# Reading a nanobody interface, one edit at a time

The surface this nanobody covers is a patchwork of helix, loop and strand, mixing greasy side chains with acidic ones. It belongs to a Chloroflexota bacterium protein of the nucleotidyl transferase AbiEii/AbiGii toxin family.

Target sequence: MTEDVLDYADFVLMVIDALSESDIPYLIGGSVATWAWGEPRATRDLDLIVEIPADAVENLSEALTKRDMPLPAEVIKDRIKDSRGDVPLNAIHEASGYKADLYLLRKGDAFRQKAFKRRVLVDLGPGLGELYLHTPEDLIVYKLLYYSISQQTKHIRDISSVVQTMGDELDMNYIQKWVAIKELGAIWNSVLQQIRSQG

Starting nanobody: QVQLQESGGGLEQPGGSLRLSCATSGVNFSILLMGWYRQAPGKQRELVATFYFNGTTRYADFVEGRFTISRDNAKNTVYLQMNGLRPEDTAVYYCHAIVYDLVLGNSELYWGQGTQVTVSS

Structure prediction before any mutation:
């Protein structure tokens, strides 16, 4: 009897292999990036920022489909054309249901462009190896943004764990600059006050 | 709300035939991948057949030409014609779909509740 259960780490590497085969640069955010900078927690989702040129769409669709994560080329093209609402592409592994959310790098998104250039190569251990991730500062800014949209408390816990783990290594001026630009000050101040009251 | 409804399972003799169907509801302006998995007692769920969004099909090796997947595009309904049934085909057969929503831009995977196929020895 063959064990066909897909391990989450194997899923992550399948996604990265499909992107690499298609010459698509990436960075990983979300919960996986929190593993590098804060307290790990279980997840079934994978969040990435990717740069997909128009001429790579067919190759990406084929690379994903042959890895049992079918994504039609016309869906990718539609998402590239429609910049509304920062809606990601979803690559879903058929048998396991694991899902990768591929957020597009767009020229008009100054913060995402900055974060993409700042991406860091981090060794995540034997199962995953070295992967490109957000910096801890960019991870914090994105989690503040996602909390402002979704109100999910997990984002606040992740931010708190990154702040406490990284301590003085965080570039607080960089975070404050983008928090101000993105109008996230109320949330950020609340998180900082919560950390102080626990201390 | 997307729902998948399977029908057509039952008891059959070796060498016999069954036709499974899976209808979708709650889908609007979407691209669909649809197909069938099966799960025998004590075994993991395994692919049987897929009808891709571009009209191509994929079959597991154990099918050996005995099963045919087809789709009524107007009804978003997929069929599995099962011929030459064997006792080893006894399992719960699950419809699945990936719905690529062209309005909202998101995609989701859905499973039906399953339909029992039993092939007596």
């Amino acid at each position: 009897m063959t064990e066909d259960v897909l391990d989450y780490a194997d899923f992550v590497l399948m996604v990265i292999d499909a992107l690499s085969e298609s010459d698509i640069p990436y960075l990983i955010g979300g919960s996986v990036a929190t593993w590098a900078w804060g307290e790990p927690r279980a997840t079934r989702d994978l969040d990435l920022i990717v740069e997909i040129p128009a001429d790579a769409v067919e190759n990406l669709s084929e690379a994903l489909t042959k890895r049992d994560m079918p994504l039609p080329a016309e869906v990718i093209k539609d998402r590239i054309k429609d910049s509304r609402g920062d809606v990601p592409l979803n690559a879903i592994h058929e048998a396991s249901g694991y899902k990768a959310d591929l957020y597009l790098l767009r020229k008009g998104d100054a913060f995402r462009q900055k974060a993409f250039k700042r991406r860091v190569l981090v060794d995540l251990g034997p199962g995953l190896g070295e992967l490109y991730l957000h910096t801890p500062e960019d991870l914090i800014v994105y989690k503040l943004l996602y909390y402002s949209i979704s109100q999910q408390t997990k984002h606040i816990r992740d931010i708190s764990s990154v702040v406490q783990t990284m301590g003085d290594e965080l570039d607080m001026n960089y975070i404050q600059k983008w928090v101000a630009i993105k109008e996230l000050g109320a949330i950020w101040n609340s998180v900082l006050q919560q950390i102080r009251s626990q201390g | 709300q997307v729902q998948l409804q399977e029908s057509g399972g039952g008891l059959e003799q070796p060498g016999g035939s069954l036709r499974l169907s899976c209808a979708t509801s709650g889908v609007n302006f979407s691209i669909l991948l649809m197909g069938w998995y099966r799960q025998a007692p004590g075994k993991q769920r395994e692919l049987v057949a897929t009808f891709y969004f571009n009209g191509t099909t994929r079959y597991a090796d154990f099918v050996e030409g005995r099963f045919t997947i087809s789709r009524d595009n107007a009804k978003n309904t997929v069929y599995l014609q099962m011929n030459g049934l064997r006792p080893e085909d006894t399992a719960v057969y699950y419809c699945h779909a990936i719905v690529y929503d062209l309005v909202l831009g998101n995609s989701e995977l859905y499973w039906g509740q399953g339909t029992q196929v039993t092939v007596s020895s």

Numbering is sequential along each chain, with no antibody scheme. All structures and binding outcomes here are computed rather than measured. Each candidate is compared with the parent, the best design so far.

At the outset, the binder's Leu33, Phe53 and Ile98 gather around target Pro70, while its Arg58 forms a salt bridge with target Asp68.

## 1. S107Y

Would you expect S107Y to loosen the binder's hold? Yes, it is predicted to loosen. Binder Ser107, in CDR3, rests against Asn90 on a target strand and hydrogen-bonds to it through its own backbone. Tyrosine yields no reliable pose, perhaps because a ring cannot fit so close to the strand.

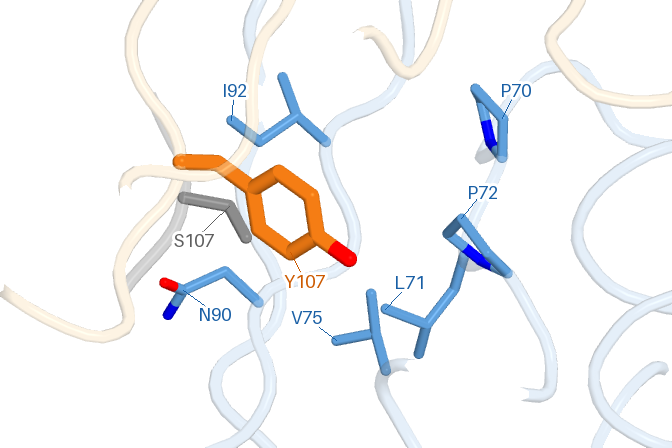
S107Y near target Asn90 and Ile92, with the old side chain gray, the new one orange and target residues blue. Only one of the repeated predictions is pictured each time, with dashes for its possible hydrogen bonds; only those that persist from model to model count as bonds in the text.

## 2. I98K

Does I98K improve binding? No, the prediction is a regression. Ile98, in CDR3, lies against target Pro70, and with lysine the complex cannot be placed with confidence. A charge is probably unwelcome against that nonpolar ring.

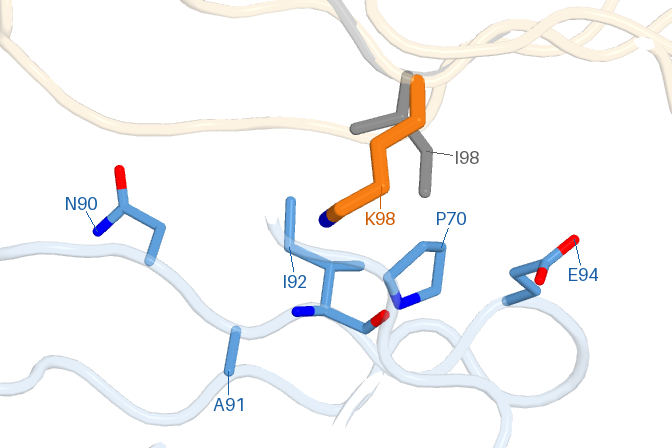
I98K laid onto the earlier pose, near target Pro70, Ile92 and Glu94.

## 3. G105L

Is G105L tolerated without loss of affinity? Yes, and predicted affinity improves greatly, making this the new parent. Like the glycine, this CDR3 leucine only grazes target Arg79, Val87, Pro88 and Asn90, so its own contacts do not explain the gain.

Elsewhere, binder Leu32 settles onto target Pro70 and Pro72, and binder Leu33 onto target Glu94, while binder Tyr100 leaves the target's Pro70–Pro72 stretch. Replacing a flexible glycine may reshape CDR3 and reseat the binder.

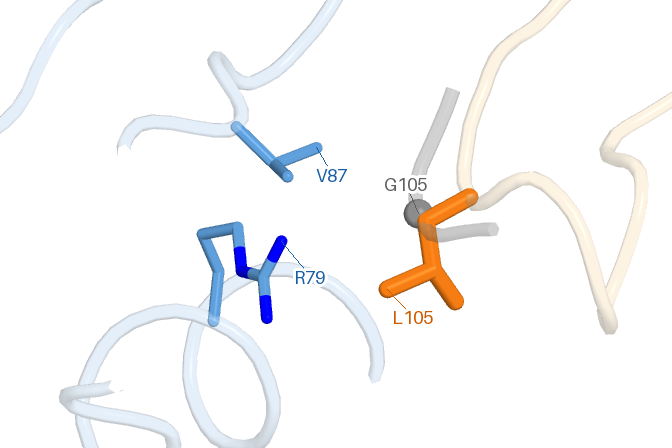
G105L with target Arg79 and Val87.

## 4. F53Y

Does F53Y gain or lose affinity? Neither; predicted affinity is about conserved, and the parent stays. Phe53, in CDR2, covers target Thr65, Pro70, Leu71 and Pro72. Tyrosine adds hydrogen bonds to target Ser61 and Thr65 but slips off Leu71. The binder's framework Tyr37 also loses its hydrogen bond to target Glu94, so gains and losses may cancel.

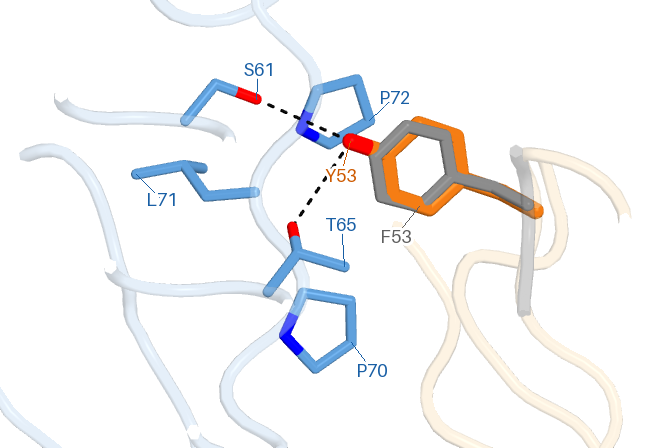
F53Y with target Ser61, Thr65 and Pro70 through Pro72.

## 5. S107T

Should S107T weaken the grip? Yes, the modelled grip weakens. Threonine keeps serine's backbone bond to target Asn90 and its packing on Asn90 and Ile92, and even adds a hydrogen bond to the Asn90 backbone. These contacts leave the loss unexplained.

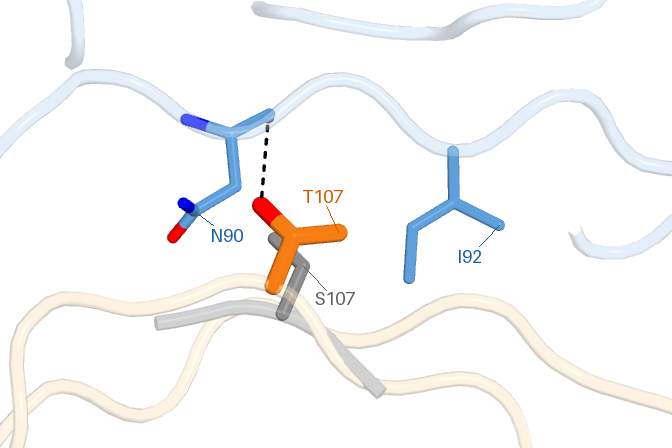
S107T with target Asn90 and Ile92.

## 6. S107P

Is S107P a step forward? No, it is a large predicted step back. Proline has no backbone NH to donate, which may be why the bond to target Asn90 disappears. The pose shifts, leaving Pro107 against target Pro88 with a backbone bond to target Lys99, and binder Tyr37 lets go of target Glu94.

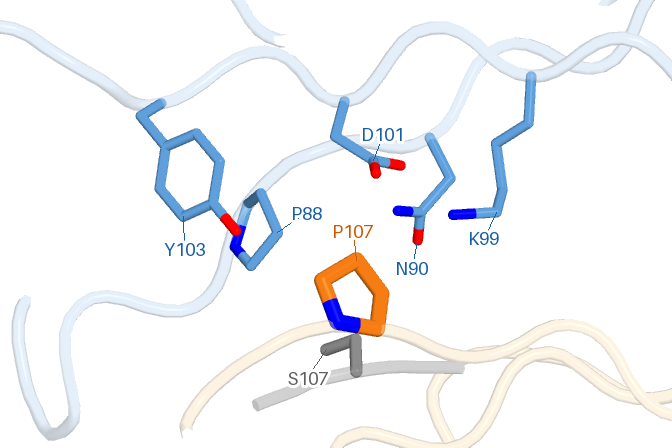
S107P, with the old binder laid onto the new pose, near target Pro88, Asn90 and Lys99.

## 7. T50N

Can the binder accept T50N without losing affinity? Yes, and computed affinity rises, so the edit joins G105L in the parent. Thr50, in CDR2, scarcely reaches target Glu94, whereas asparagine hydrogen-bonds to it. An amide donor suits a carboxylate, and this apparently outweighs binder Ser107 losing its packing on target Ile92.

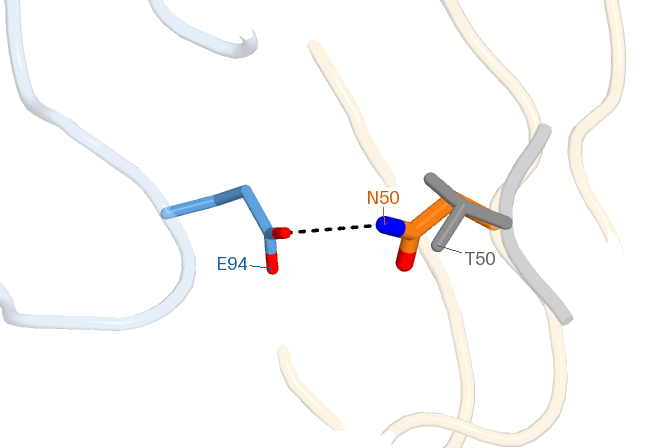
T50N with target Glu94.

## 8. I98W

Which way does I98W move affinity? Downward, in the prediction. The parent's Ile98 nestles among target Pro70, Ile92 and Glu94. Tryptophan touches target Ile92 and Lys99 in a different pose, suggesting that a greasy side chain here must also have the right shape.

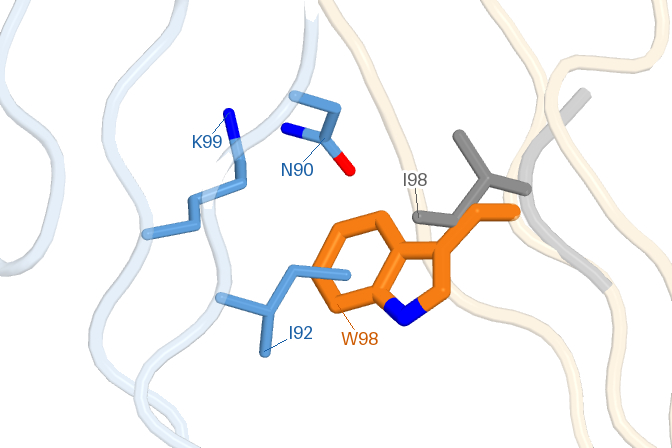
I98W, with the old binder laid onto the new pose, near target Ile92 and Lys99.

## 9. N54Y

Would N54Y loosen the hold? Yes, a looser hold is predicted. Asn54, in CDR2, merely brushes target Thr65, and tyrosine merely brushes target Pro72. Contacts appear elsewhere, including a salt bridge from binder Arg58 to target Glu94, so the reason for the decline is unclear.

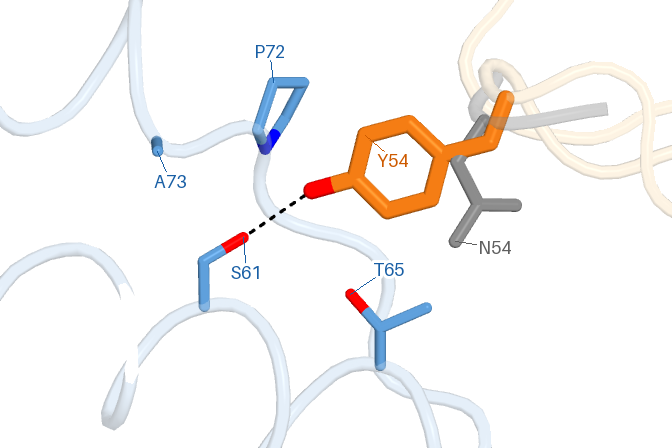
N54Y with target Ser61, Thr65, Pro72 and Ala73.

## 10. S107T

Does S107T improve binding now that the parent carries Asn50? No, it is again a predicted regression. Threonine keeps the contacts with target Asn90, adds a bond to its backbone and regains packing on target Ile92. Its branched side chain might strain CDR3, though the contacts show no such cost.

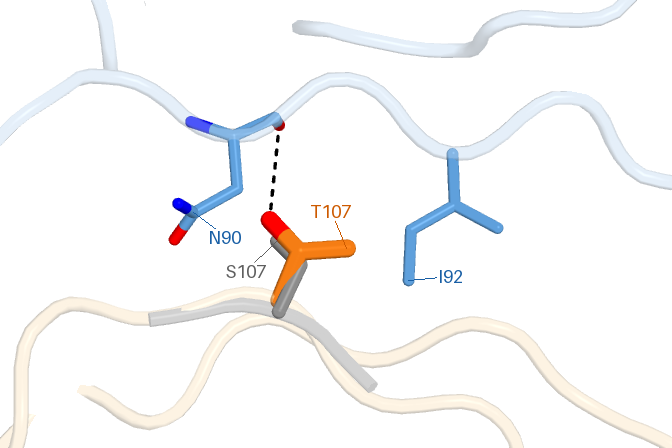
S107T with target Asn90 and Ile92.

## 11. L33T

Does affinity survive L33T intact? No, some is lost in the model. Leu33, in CDR1, spans target Pro70 and Glu94, but the shorter threonine reaches only Pro70. New contacts elsewhere, including a hydrogen bond from binder His96 to target Glu94, seem not to replace leucine's nonpolar cover.

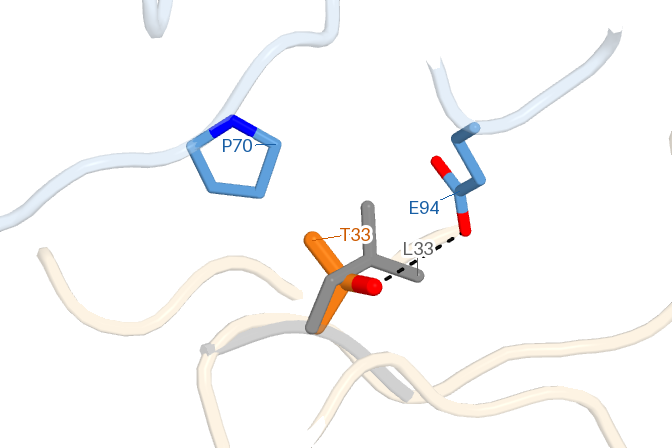
L33T with target Pro70 and Glu94.

## 12. Y100T

Does Y100T gain or lose affinity? It is predicted to lose a great deal. Tyr100, in CDR3, leans on Val75 in a target helix. With threonine the binder adopts another pose, in which this residue just skims target Val87. The large ring may help hold the binder's orientation.

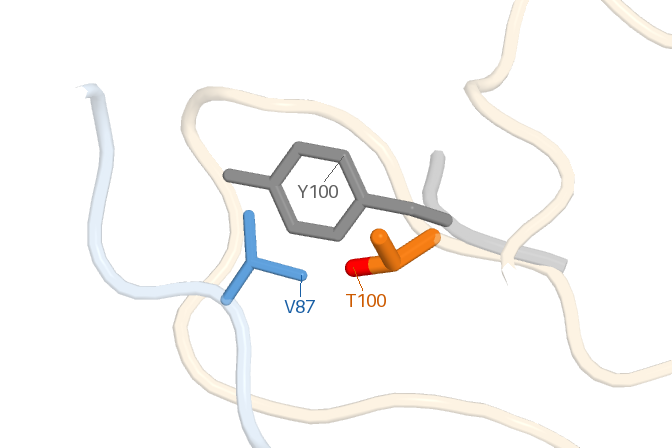
Y100T, with the old binder laid onto the new pose, near target Val87.

## 13. Y52R

Would you expect Y52R to slacken the hold? No, the computed hold is about unchanged, and the parent stays. Tyr52, in CDR2, hydrogen-bonds to target Asp68. Arginine forms a salt bridge there and lies against target Thr65, while binder Asn50 also bonds to Asp68. Possibly offsetting this, binder Tyr37 loses its bond to target Glu94, and binder Ser107 its packing on target Asn90.

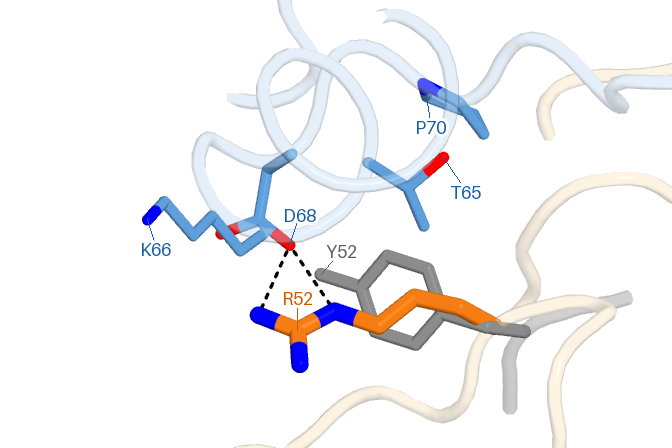
Y52R with target Thr65, Lys66, Asp68 and Pro70.

## 14. S107R

Is S107R an improvement? No, predicted binding is far worse. Serine's close approach to target Asn90 gives way to a complex with no trustworthy pose. Arginine, like tyrosine, is probably too large beside this strand.

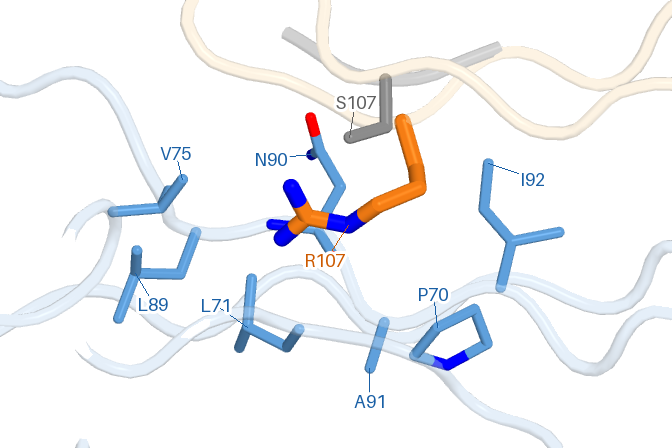
S107R laid onto the earlier pose, near target Leu89, Asn90 and Ile92.

## 15. I98P

Is I98P tolerated? No, predicted affinity falls sharply. Isoleucine's fit against target Pro70, Ile92 and Glu94 is replaced by no dependable pose at all. Proline offers less reach and restricts the backbone, so it may both empty the site and distort CDR3.

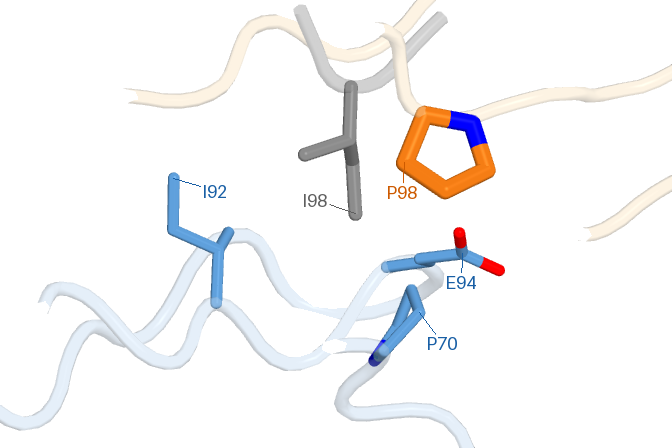
I98P with target Pro70, Ile92 and Glu94.

## 16. F53Y

Does F53Y gain or lose affinity in the parent carrying Asn50? It gains predicted affinity and is kept. The hydroxyl again bonds to target Ser61 and Thr65, but now the ring retains all of phenylalanine's packing, including target Leu71, and binder Tyr37 stays bonded to target Glu94. Only T50N separates the two parents, so Asn50 may steady the interface enough for the new bonds to pay off.

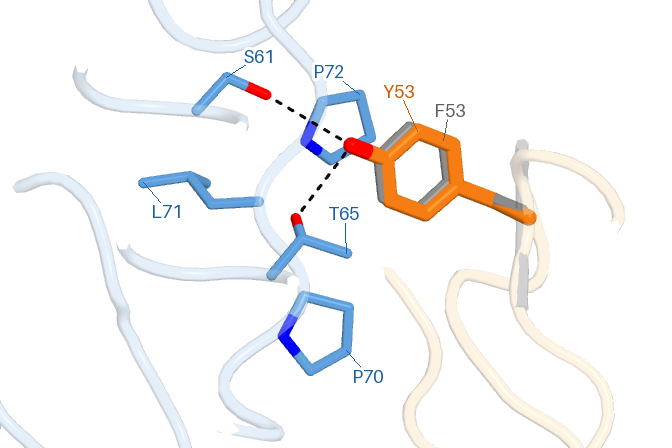
F53Y with target Ser61, Thr65 and Pro70 through Pro72.

## What does this target want?

The best design carries G105L, T50N and F53Y. It is predicted to bind far better than the starting nanobody, with a confidently modelled interface.

Final nanobody: QVQLQESGGGLEQPGGSLRLSCATSGVNFSILLMGWYRQAPGKQRELVANFYYNGTTRYADFVEGRFTISRDNAKNTVYLQMNGLRPEDTAVYYCHAIVYDLVLLNSELYWGQGTQVTVSS

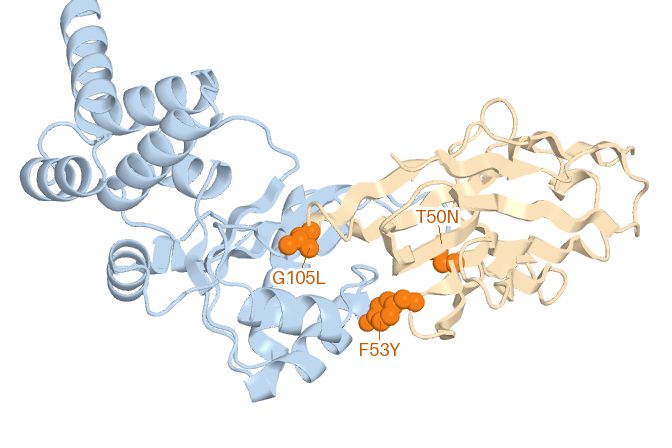
The final complex, with the target pale blue, the binder pale orange and side chains that differ from the start as orange spheres.

The predictions favor nonpolar cover around target Pro70 and Pro72, supplied by binder Leu32, Leu33, Tyr53 and Ile98, with binder Tyr100 on target Val75. They also prefer leucine to glycine at binder position 105, although it makes little contact.

Around that core, they favor hydrogen-bond donors and positive charge: binder Tyr37 and Asn50 for target Glu94, and binder Tyr52 and Arg58 for target Asp68, with arginine about equally good at 52. The hydroxyl of binder Tyr53, reaching target Ser61 and Thr65, helps once Asn50 is present. Beside target Asn90, small, unbranched serine at binder position 107 beats every replacement tried.

On the binder, the predictions argue against bulk, branching or proline at 107, lysine, tryptophan or proline at 98, shrinking 33 or 100 to threonine, and tyrosine at 54.